The target is a YafO family toxin from a type II toxin-antitoxin system of Vibrio, and the sequence used here may cover just one domain of the protein.

Target sequence: MSNLSSSNVHVHYDSEELDPLPEVHKFFLKEFKQYKIDSLSITTNNFVTPNEGIQEKIPSCHSLFGRDKVFEYPLNLINGIHRENLAHIHLSDDSWDSTKPQWECTSNFAMVYSGFTLGKCDYHFVVHEILRDDKGTKFDAHDYYTPSDIDYYIKNAAYYREQIASLKKR

The site combines a helical stretch rich in tyrosines with a nearby strand and loops that carry acidic and hydrophobic side chains. Facing it is a helical minibinder of 83 residues.

Starting binder: MRSPEELKREVKRRFRRVREADDPEDAREALEEAEEFVHEVISQLDDDDRFRLYRASRRILRQKYFDQPDQINEELRRIFEIR

A model of the two together, with the target as the first chain:
Amino acid sequence: MSNLSSSNVHVHYDSEELDPLPEVHKFFLKEFKQYKIDSLSITTNNFVTPNEGIQEKIPSCHSLFGRDKVFEYPLNLINGIHRENLAHIHLSDDSWDSTKPQWECTSNFAMVYSGFTLGKCDYHFVVHEILRDDKGTKFDAHDYYTPSDIDYYIKNAAYYREQIASLKKR
Amino acid sequence: MRSPEELKREVKRRFRRVREADDPEDAREALEEAEEFVHEVISQLDDDDRFRLYRASRRILRQKYFDQPDQINEELRRIFEIR
């Protein structure tokens, strides 16, 4: 059994903007880290996402995070998607029913992320975007998975992976 | 002469003006001004800074234009010369 801690799981996000992140985004980023710590503590086979068959039977280990899925489309980008482990996870505003299987916990809000490892049990997740409407407009994160967005996420994932790998070589 | 950090700060400021514009015509004009500024300084940006600024600008504009994702992505790729 792996005993993971916050020092083995790293969450990266773009903090280069001059404007502060909304408090709700900071909250989701903090809780996302805890979700991955808890998920990987059950089994390291939950990297990057828990197996779909497991999610269909077992509730999420975190009340704010639902269906957790590696992208499968577009097919012309599938090699980049798999190389970077590009995934998305459904977000709840109000906590999922703790008896509901994780796979059934879906919403119009999502967090797009990717993941990689460096060395043994050193897990890195890059959050590329939090797709959530808090302005009262009609919102569906699925409208944001255009081919150009997927290509951007792949490029951003590679950028972070290469930068972080470079720092480890020092 | 501006330092690399001053150039990066100015690029971000120009894209924030696009986000902050209430009127669509003012936003379009601000975007054109941001593009002109980037074009003027792009030779002073290394690949890393260019990508990071593209990323920051995308995040700024996606908050305003979240219902037009393809158009914003393509416009910013052209502005920052991202393949």
């Amino acid at each position: 059994m792996s005993n993971l801690s916050s020092s083995n799981v790293h969450v990266h996000y773009d903090s280069e903007e001059l404007d502060p992140l909304p408090e709700v985004h900071k909250f989701f980023l903090k809780e996302f880290k805890q979700y991955k710590i808890d998920s990987l503590s059950i089994t390291t086979n939950n990297f990057v996402t828990p197996n779909e068959g497991i999610q269909e039977k077992i509730p999420s280990c975190h009340s704010l995070f639902g269906r957790d899925k590696v992208f499968e489309y577009p097919l012309n980008l599938i090699n980049g998607i798999h190389r970077e482990n590009l995934a998305h996870i459904h977000l709840s505003d109000d906590s999922w029913d703790s008896t509901k299987p994780q796979w059934e916990c879906t919403s119009n809000f999502a967090m797009v992320y990717s993941g990689f490892t460096l060395g043994k049990c050193d897990y890195h997740f890059v959050v590329h975007e939090i797709l959530r409407d808090d302005k009262g407009t009609k919102f569906d994160a699925h409208d944001y998975y255009t081919p150009s967005d997927i290509d951007y996420y792949i490029k951003n994932a590679a950028y972070y992976r290469e930068q972080i790998a470079s720092l480890k070589k020092r | 002469m501006r330092s690399p950090e001053e150039l990066k700060r100015e690029v971000k400021r120009r894209f924030r003006r696009v986000r902050e514009a209430d009127d669509p015509e003012d936003a379009r004009e601000a975007l054109e001004e941001a593009e002109e500024f980037v074009h003027e300084v792009i030779s002073q940006l290394d690949d890393d800074d260019r990508f990071r600024l593209y990323r920051a600008s995308r995040r700024i504009l996606r908050q305003k234009y979240f219902d037009q994702p393809d158009q914003i992505n393509e416009e910013l790729r052209r502005i920052f010369e991202i393949r």

All structures and binding changes described here are computed predictions, not experimental observations. Every edit is in the binder, and each mutant is compared with the baseline, the best design so far, beginning with the starting binder.

Q: Tell me what A56K, F66L and P69R together do to predicted affinity for the target.

A: They lower it. The mutant cannot be placed on the target with confidence, so only the old contacts offer clues. In the baseline, binder Ala56 grazes target Asp14, while binder Phe66 rests on target Tyr144 and hydrogen-bonds to it through the backbone. Binder Pro69 lies against target Thr146. Losing the aromatic ring or the rigid proline could loosen the region where the binder turns into helix 4.

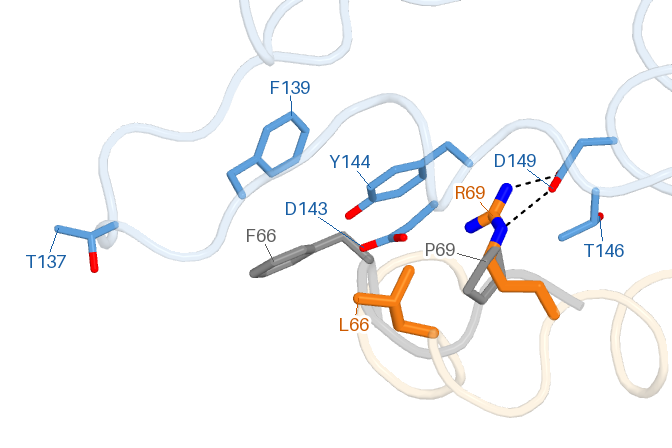
P69R and F66L near target Phe139, Tyr144 and Thr146, with old side chains in gray, new ones in orange and target residues in blue. The close-ups each come from a single predicted structure, whose polar contacts are dashed; some don't hold up in repeat predictions, and the text doesn't count them.

Q: State how F51L, Y54K and N73Q alter the predicted interaction between binder and target.

A: The interaction is diminished, and the modelled arrangement becomes uncertain. In the baseline's helix 3, Phe51 covers target Lys155, Asn156 and Tyr159, and Tyr54 leans on target Tyr152. In helix 4, Asn73 hydrogen-bonds to target Ser148 and Asp149. The edits strip aromatic surface from a tyrosine-rich patch and lengthen a polar side chain, and either change might spoil the fit.

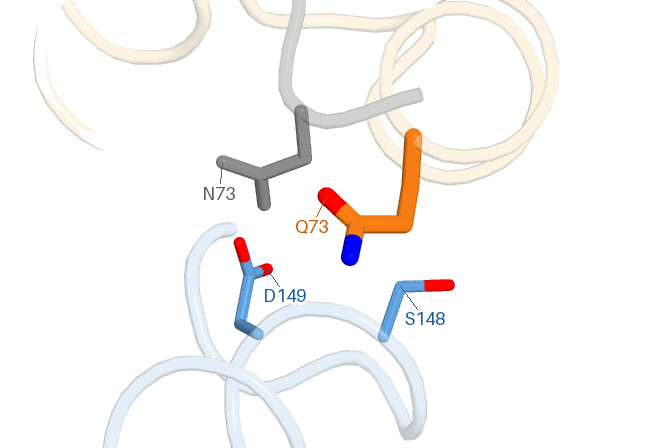
N73Q beside target Ser148 and Asp149.

Q: Is the mutant carrying R59L, F66Y and R77K predicted to enhance binding?

A: No, predicted binding is reduced, with no dependable structure for the complex. Binder Arg59, in helix 3, normally hydrogen-bonds to the backbone of target Asp14 and touches target Leu21. Leucine's side chain cannot make that bond. The other edits are milder: F66Y adds a hydroxyl to the ring, and R77K keeps the charge that pairs with target Asp151. Their separate effects are unknown.

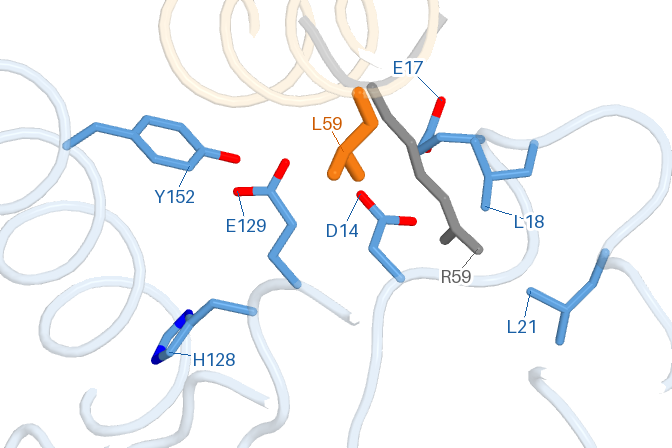
R59L with target Asp14, Leu18 and Leu21 nearby.

Q: Tell me what R59S and I60L do to computed affinity.

A: They lower it, and where the binder sits is left in doubt. Binder Ile60 has no lasting contact with the target in the baseline, so suspicion falls on position 59. Serine is polar but probably too short to reach target Asp14 and Leu21 as arginine does. An effect of Leu60 on the binder's own fold remains possible.

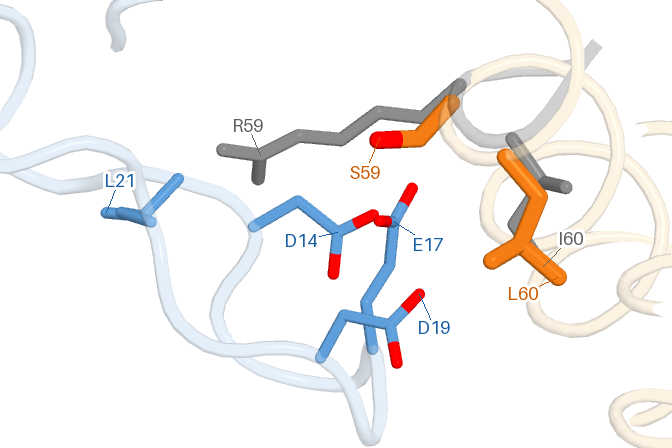
R59S and I60L, overlaid on the baseline's pose, near target Asp14, Asp19 and Leu21.

Q: State how R9H, R58T and R77N alter the modelled interaction.

A: It is diminished, and no reliable binding mode emerges. Binder Arg9, in helix 1, only brushes target Leu18. Binder Arg58, in helix 3, does much more, forming salt bridges with target Glu129 and Asp149 while lying against Tyr152. Short, neutral threonine cannot replace those bridges, and Asn77 gives up the charge facing target Asp151. Lost charge pairing is a plausible cause.

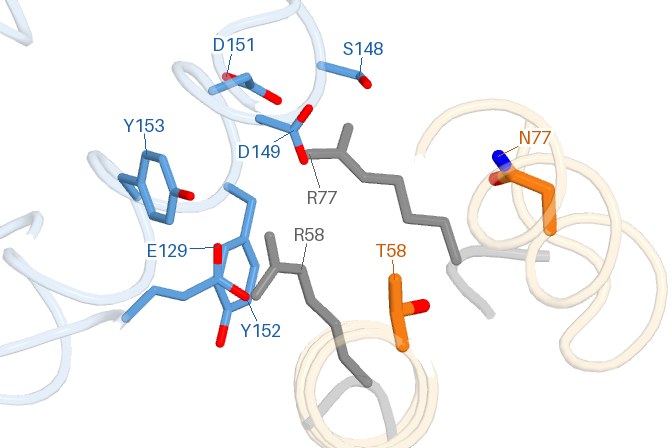
R58T and R77N near target Glu129, Asp149, Asp151 and Tyr152.

Q: Is the R58Y and R77H mutant expected to enhance binding?

A: No, it is expected to reduce binding, and its placement is again unresolved. Tyrosine at binder position 58 could in principle stack on target Tyr152, but it offers no charge to target Glu129 and Asp149. Histidine at 77 is mostly neutral too. Bulk alone seems a poor substitute for arginine here, although the edits are not tested apart.

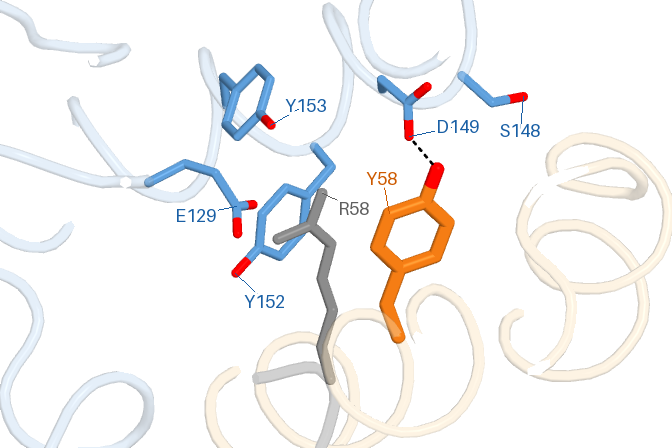
R58Y among target Glu129, Asp149 and Tyr152.

Q: Tell me what R55K and R83Q do to predicted affinity.

A: They leave it about unchanged. In helix 3, binder Lys55 preserves arginine's salt bridge to target Asp14, its hydrogen bond to Asn156 and its contact with Tyr152, though it no longer lies against Tyr160. Binder residue 83 bonds to target Lys155 through its backbone, which glutamine does too. Binder Arg52 gains a hydrogen bond to target Tyr159. The key chemistry appears to survive, but with no clear gain the starting binder remains the baseline.

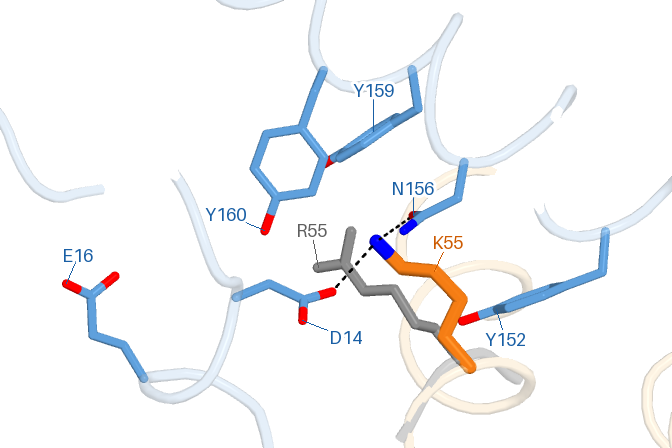
R55K near target Asp14, Tyr152, Asn156 and Tyr160.

Q: State how K12N, R59F and F66L alter the computed interaction.

A: The interaction is diminished, and the complex is too uncertain to inspect. Binder Lys12, in helix 1, only skims target Glu16, Glu17 and Leu18, so asparagine has little to lose there. Phe59 lacks arginine's charge and hydrogen-bond donors, and Leu66 lacks the ring that meets target Tyr144. These seem the likelier liabilities.

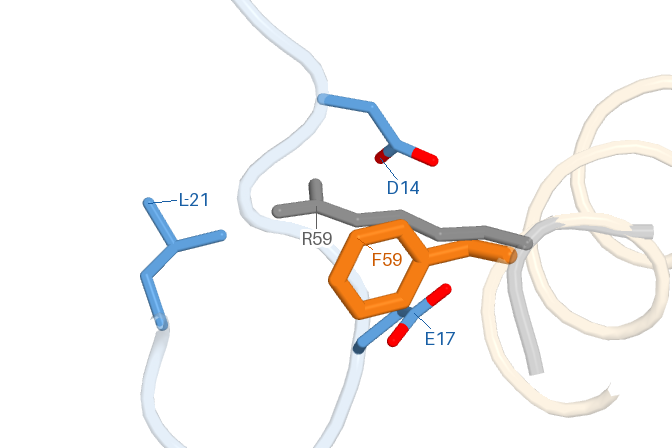
R59F, superimposed on the baseline's pose, beside target Asp14, Glu17 and Leu21.

Q: Is the K12V and D70Q mutant predicted to enhance binding?

A: Yes, predicted binding is greatly enhanced. Binder Val12 settles against target Leu18, a hydrophobic match where lysine made only glancing contact. In helix 4, Asp70 hydrogen-bonded to target Thr146 and Ser148, but also sat near the like charge of Asp149. Neutral Gln70 makes no persistent contact, so relief from repulsion may outweigh the lost bonds.

Elsewhere, binder Ala56 now meets target Leu18, Arg59 forms a salt bridge with target Asp14, and Arg55 hydrogen-bonds to target Tyr160. Binder Phe51 loses touch with target Lys155, and Asn73 loses its bond to target Asp149. Neither edit can be credited alone, and both pass into the new baseline.

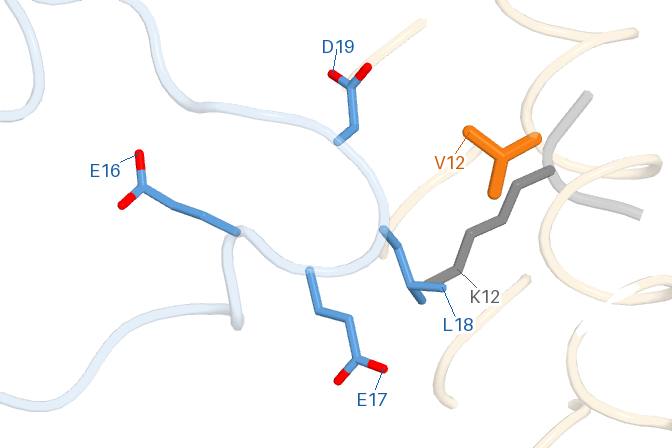
K12V next to target Glu16, Glu17, Leu18 and Asp19.

Q: Tell me what D48E, R55L and N73D do to predicted affinity.

A: They lower it sharply, leaving no trustworthy model of the complex. Binder Asp48, in helix 3, hydrogen-bonds to target Tyr159 in the baseline, and the longer glutamate may fit differently. Leu55 can neither pair with target Asp14 nor hydrogen-bond to Asn156 and Tyr160. Asp73 puts a negative charge near target Asp149, which could bring back the kind of repulsion that D70Q removed.

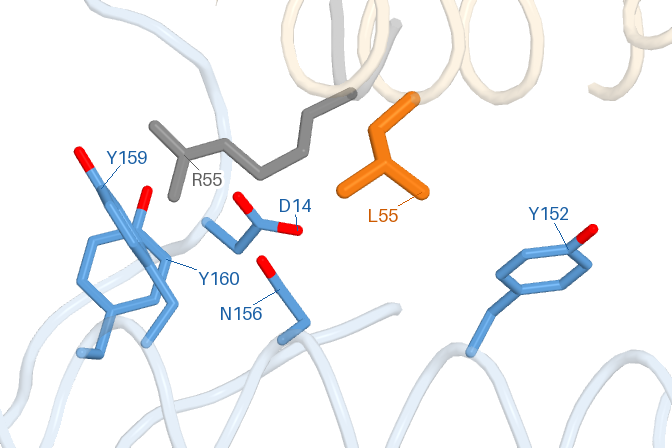
R55L surrounded by target Asp14, Tyr152, Asn156 and Tyr160.

Q: State how F51V, F66N and N73G alter the modelled interaction.

A: It is greatly diminished. Binder Val51 touches target Tyr152 but gives up phenylalanine's hold on Asn156 and Tyr159. In this baseline, binder Phe66 lies against target Asp133, Lys135 and Phe139, with a backbone bond to Tyr144; Asn66 keeps only the Asp133 contact. Gly73 loses the hydrogen bonding to target Ser148. The unedited binder residues Asp48 and Arg55 also lose their bonds to target Tyr159 and Asn156, respectively, which suggests that the smaller side chains let the wider interface slip.

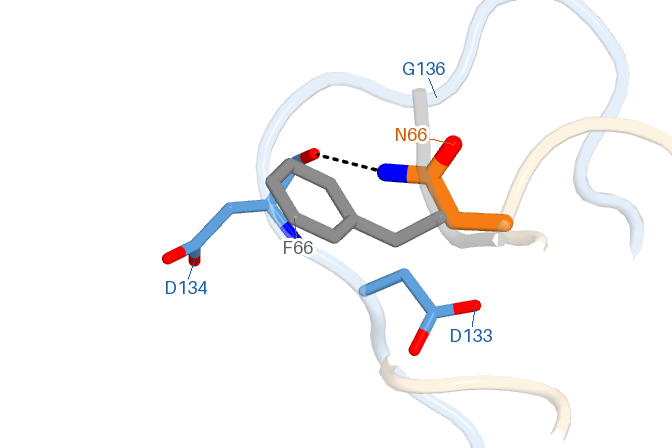
F66N near target Asp133, Asp134 and Gly136, with the baseline binder overlaid on the mutant's pose.

Q: Is the A56S and R59I mutant expected to enhance binding?

A: No, binding is expected to fall steeply, and the binder's position cannot be established. A56S places a polar hydroxyl where alanine meets hydrophobic target Leu18. R59I removes the salt bridge to target Asp14 and the hydrogen bond to the backbone of target Asp19. Both edits could weaken the grip on the same target loop.

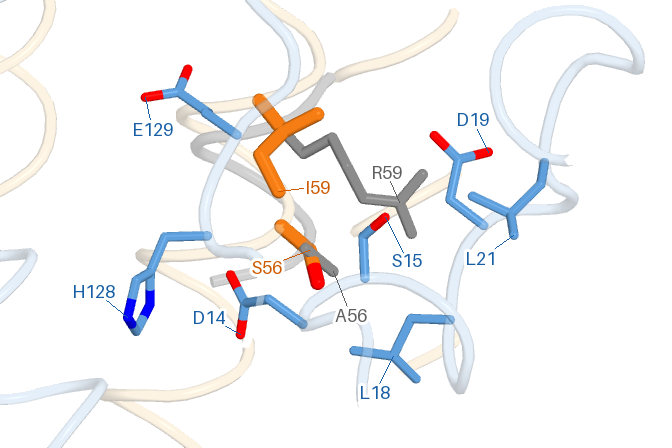
R59I and A56S facing target Asp14, Leu18, Asp19 and Leu21.

Q: Tell me what V12L, R55N and R58K do to computed affinity.

A: They lower it greatly. Binder Leu12 still rests on target Leu18. Binder Asn55 hydrogen-bonds to target Asp14 and Tyr152, but has no charge and no longer reaches Asn156 or Tyr160. Binder Lys58 keeps the salt bridge to target Glu129 while losing Asp149 and Tyr152, perhaps because its compact amino group cannot span the acids as arginine's broad tip does.

Binder Arg59 and Arg62 also lose their salt bridges to target Asp14 and Asp149, respectively. New contacts with target Tyr13 and Ser15 apparently cannot make up for the thinned charge network.

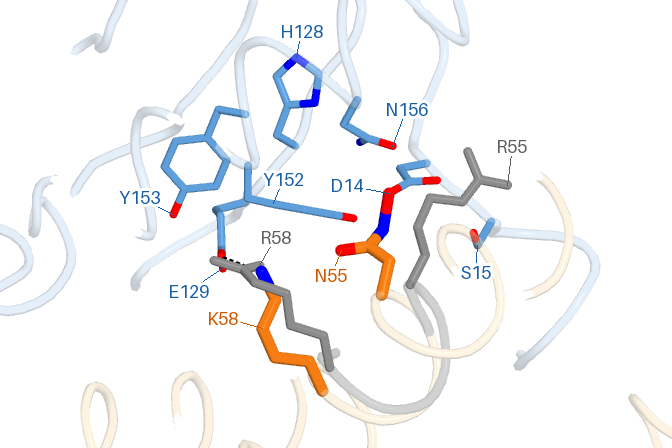
R55N and R58K near target Asp14, Glu129, Tyr152 and Asn156.

Q: State how R59I, F66G and R77A alter the predicted interaction.

A: The interaction is severely diminished. Binder Ile59 merely grazes target Tyr13 and Ser15, in place of arginine's contacts with Asp14, Asp19 and Leu21. Gly66 has no side chain to lay against target Phe139 and hardly reaches Tyr144. Ala77 drops the salt bridge to target Asp151. Binder Asp48 and Arg55 lose hydrogen bonds as well, so the disturbance seems to spread along helix 3.

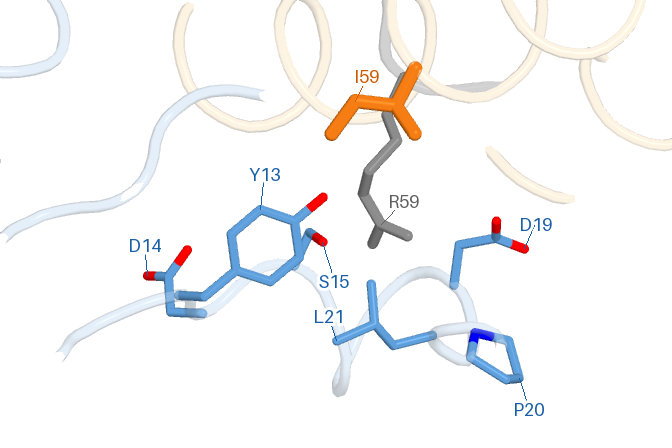
R59I beside target Tyr13, Asp14, Ser15 and Asp19.

Q: Is the mutant carrying R2K, D67H and I72M predicted to enhance binding?

A: Yes, it enhances predicted binding. Binder Asp67, in the loop after helix 3, only brushes the target, whereas His67 lies against target Asp133. A largely neutral ring plausibly suits that acidic neighbor better than aspartate does. Binder Met72 just reaches target Asp149, and position 2 stays out of contact.

Binder Phe51 gains contact with target Tyr152 and Lys155, and Arg52 with target Tyr159. However, the salt bridges from binder Arg59 to target Asp14 and from Arg77 to target Asp151 disappear, as does Asn73's bond to the backbone of target Ser148. The contacts do not single out a cause, and all three edits are kept.

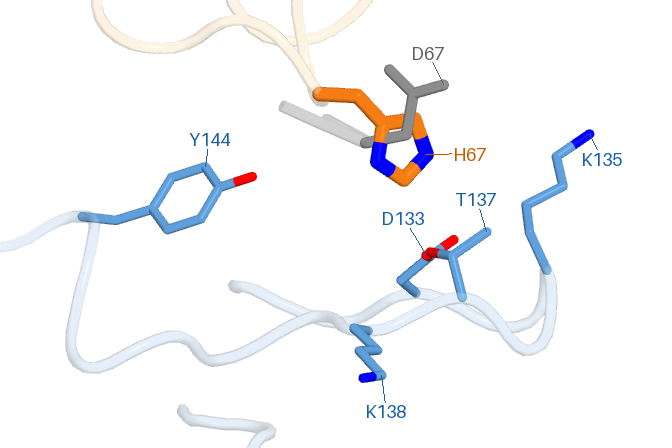
D67H near target Asp133, Lys135, Thr137 and Tyr144.

This mutant is the best design overall. It carries R2K, K12V, D67H, D70Q and I72M, has a confidently modelled interface, and is predicted to bind far better than the starting binder.

Final binder: MKSPEELKREVVRRFRRVREADDPEDAREALEEAEEFVHEVISQLDDDDRFRLYRASRRILRQKYFHQPQQMNEELRRIFEIR

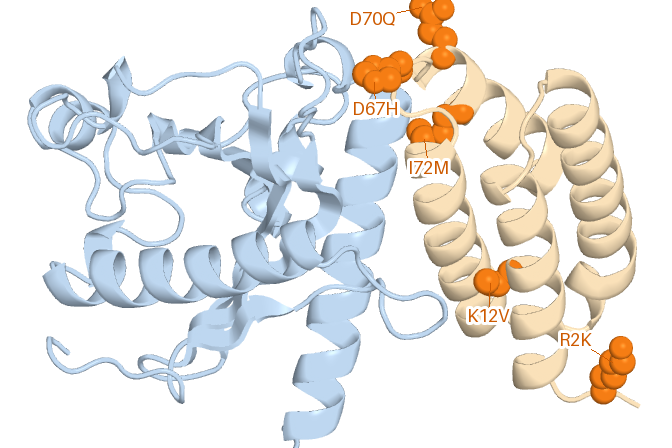
The whole final complex, with the target in pale blue, the binder in pale orange and the side chains that differ from the start as orange spheres.

The predictions favor a positively charged helix 3, with Arg55 facing target Asp14, and Arg58 and Arg62 pairing with target Glu129 and Asp149. Lysine appears tolerable at binder position 55 but looks less suitable at 58. Binder Arg59 seems valuable for its reach and its hydrogen bonds to the target's loop backbone, since every mutant replacing it does worse. The salt bridge from binder Arg77 appears dispensable.

Around these charges, the predictions favor phenylalanine at binder position 51 against target Tyr152 and Tyr159, and at 66 against target Phe139 and its neighbors. They also favor hydrophobic Val12 and Ala56 on target Leu18, and Asn73 as a neutral hydrogen-bonding partner for target Ser148 or Asp149. Because the edits come in groups, these preferences are inferences. What the predictions suggest avoiding is acidic side chains at binder positions 67, 70 and 73, neutral replacements for the central arginines, and loss of the phenylalanine rings.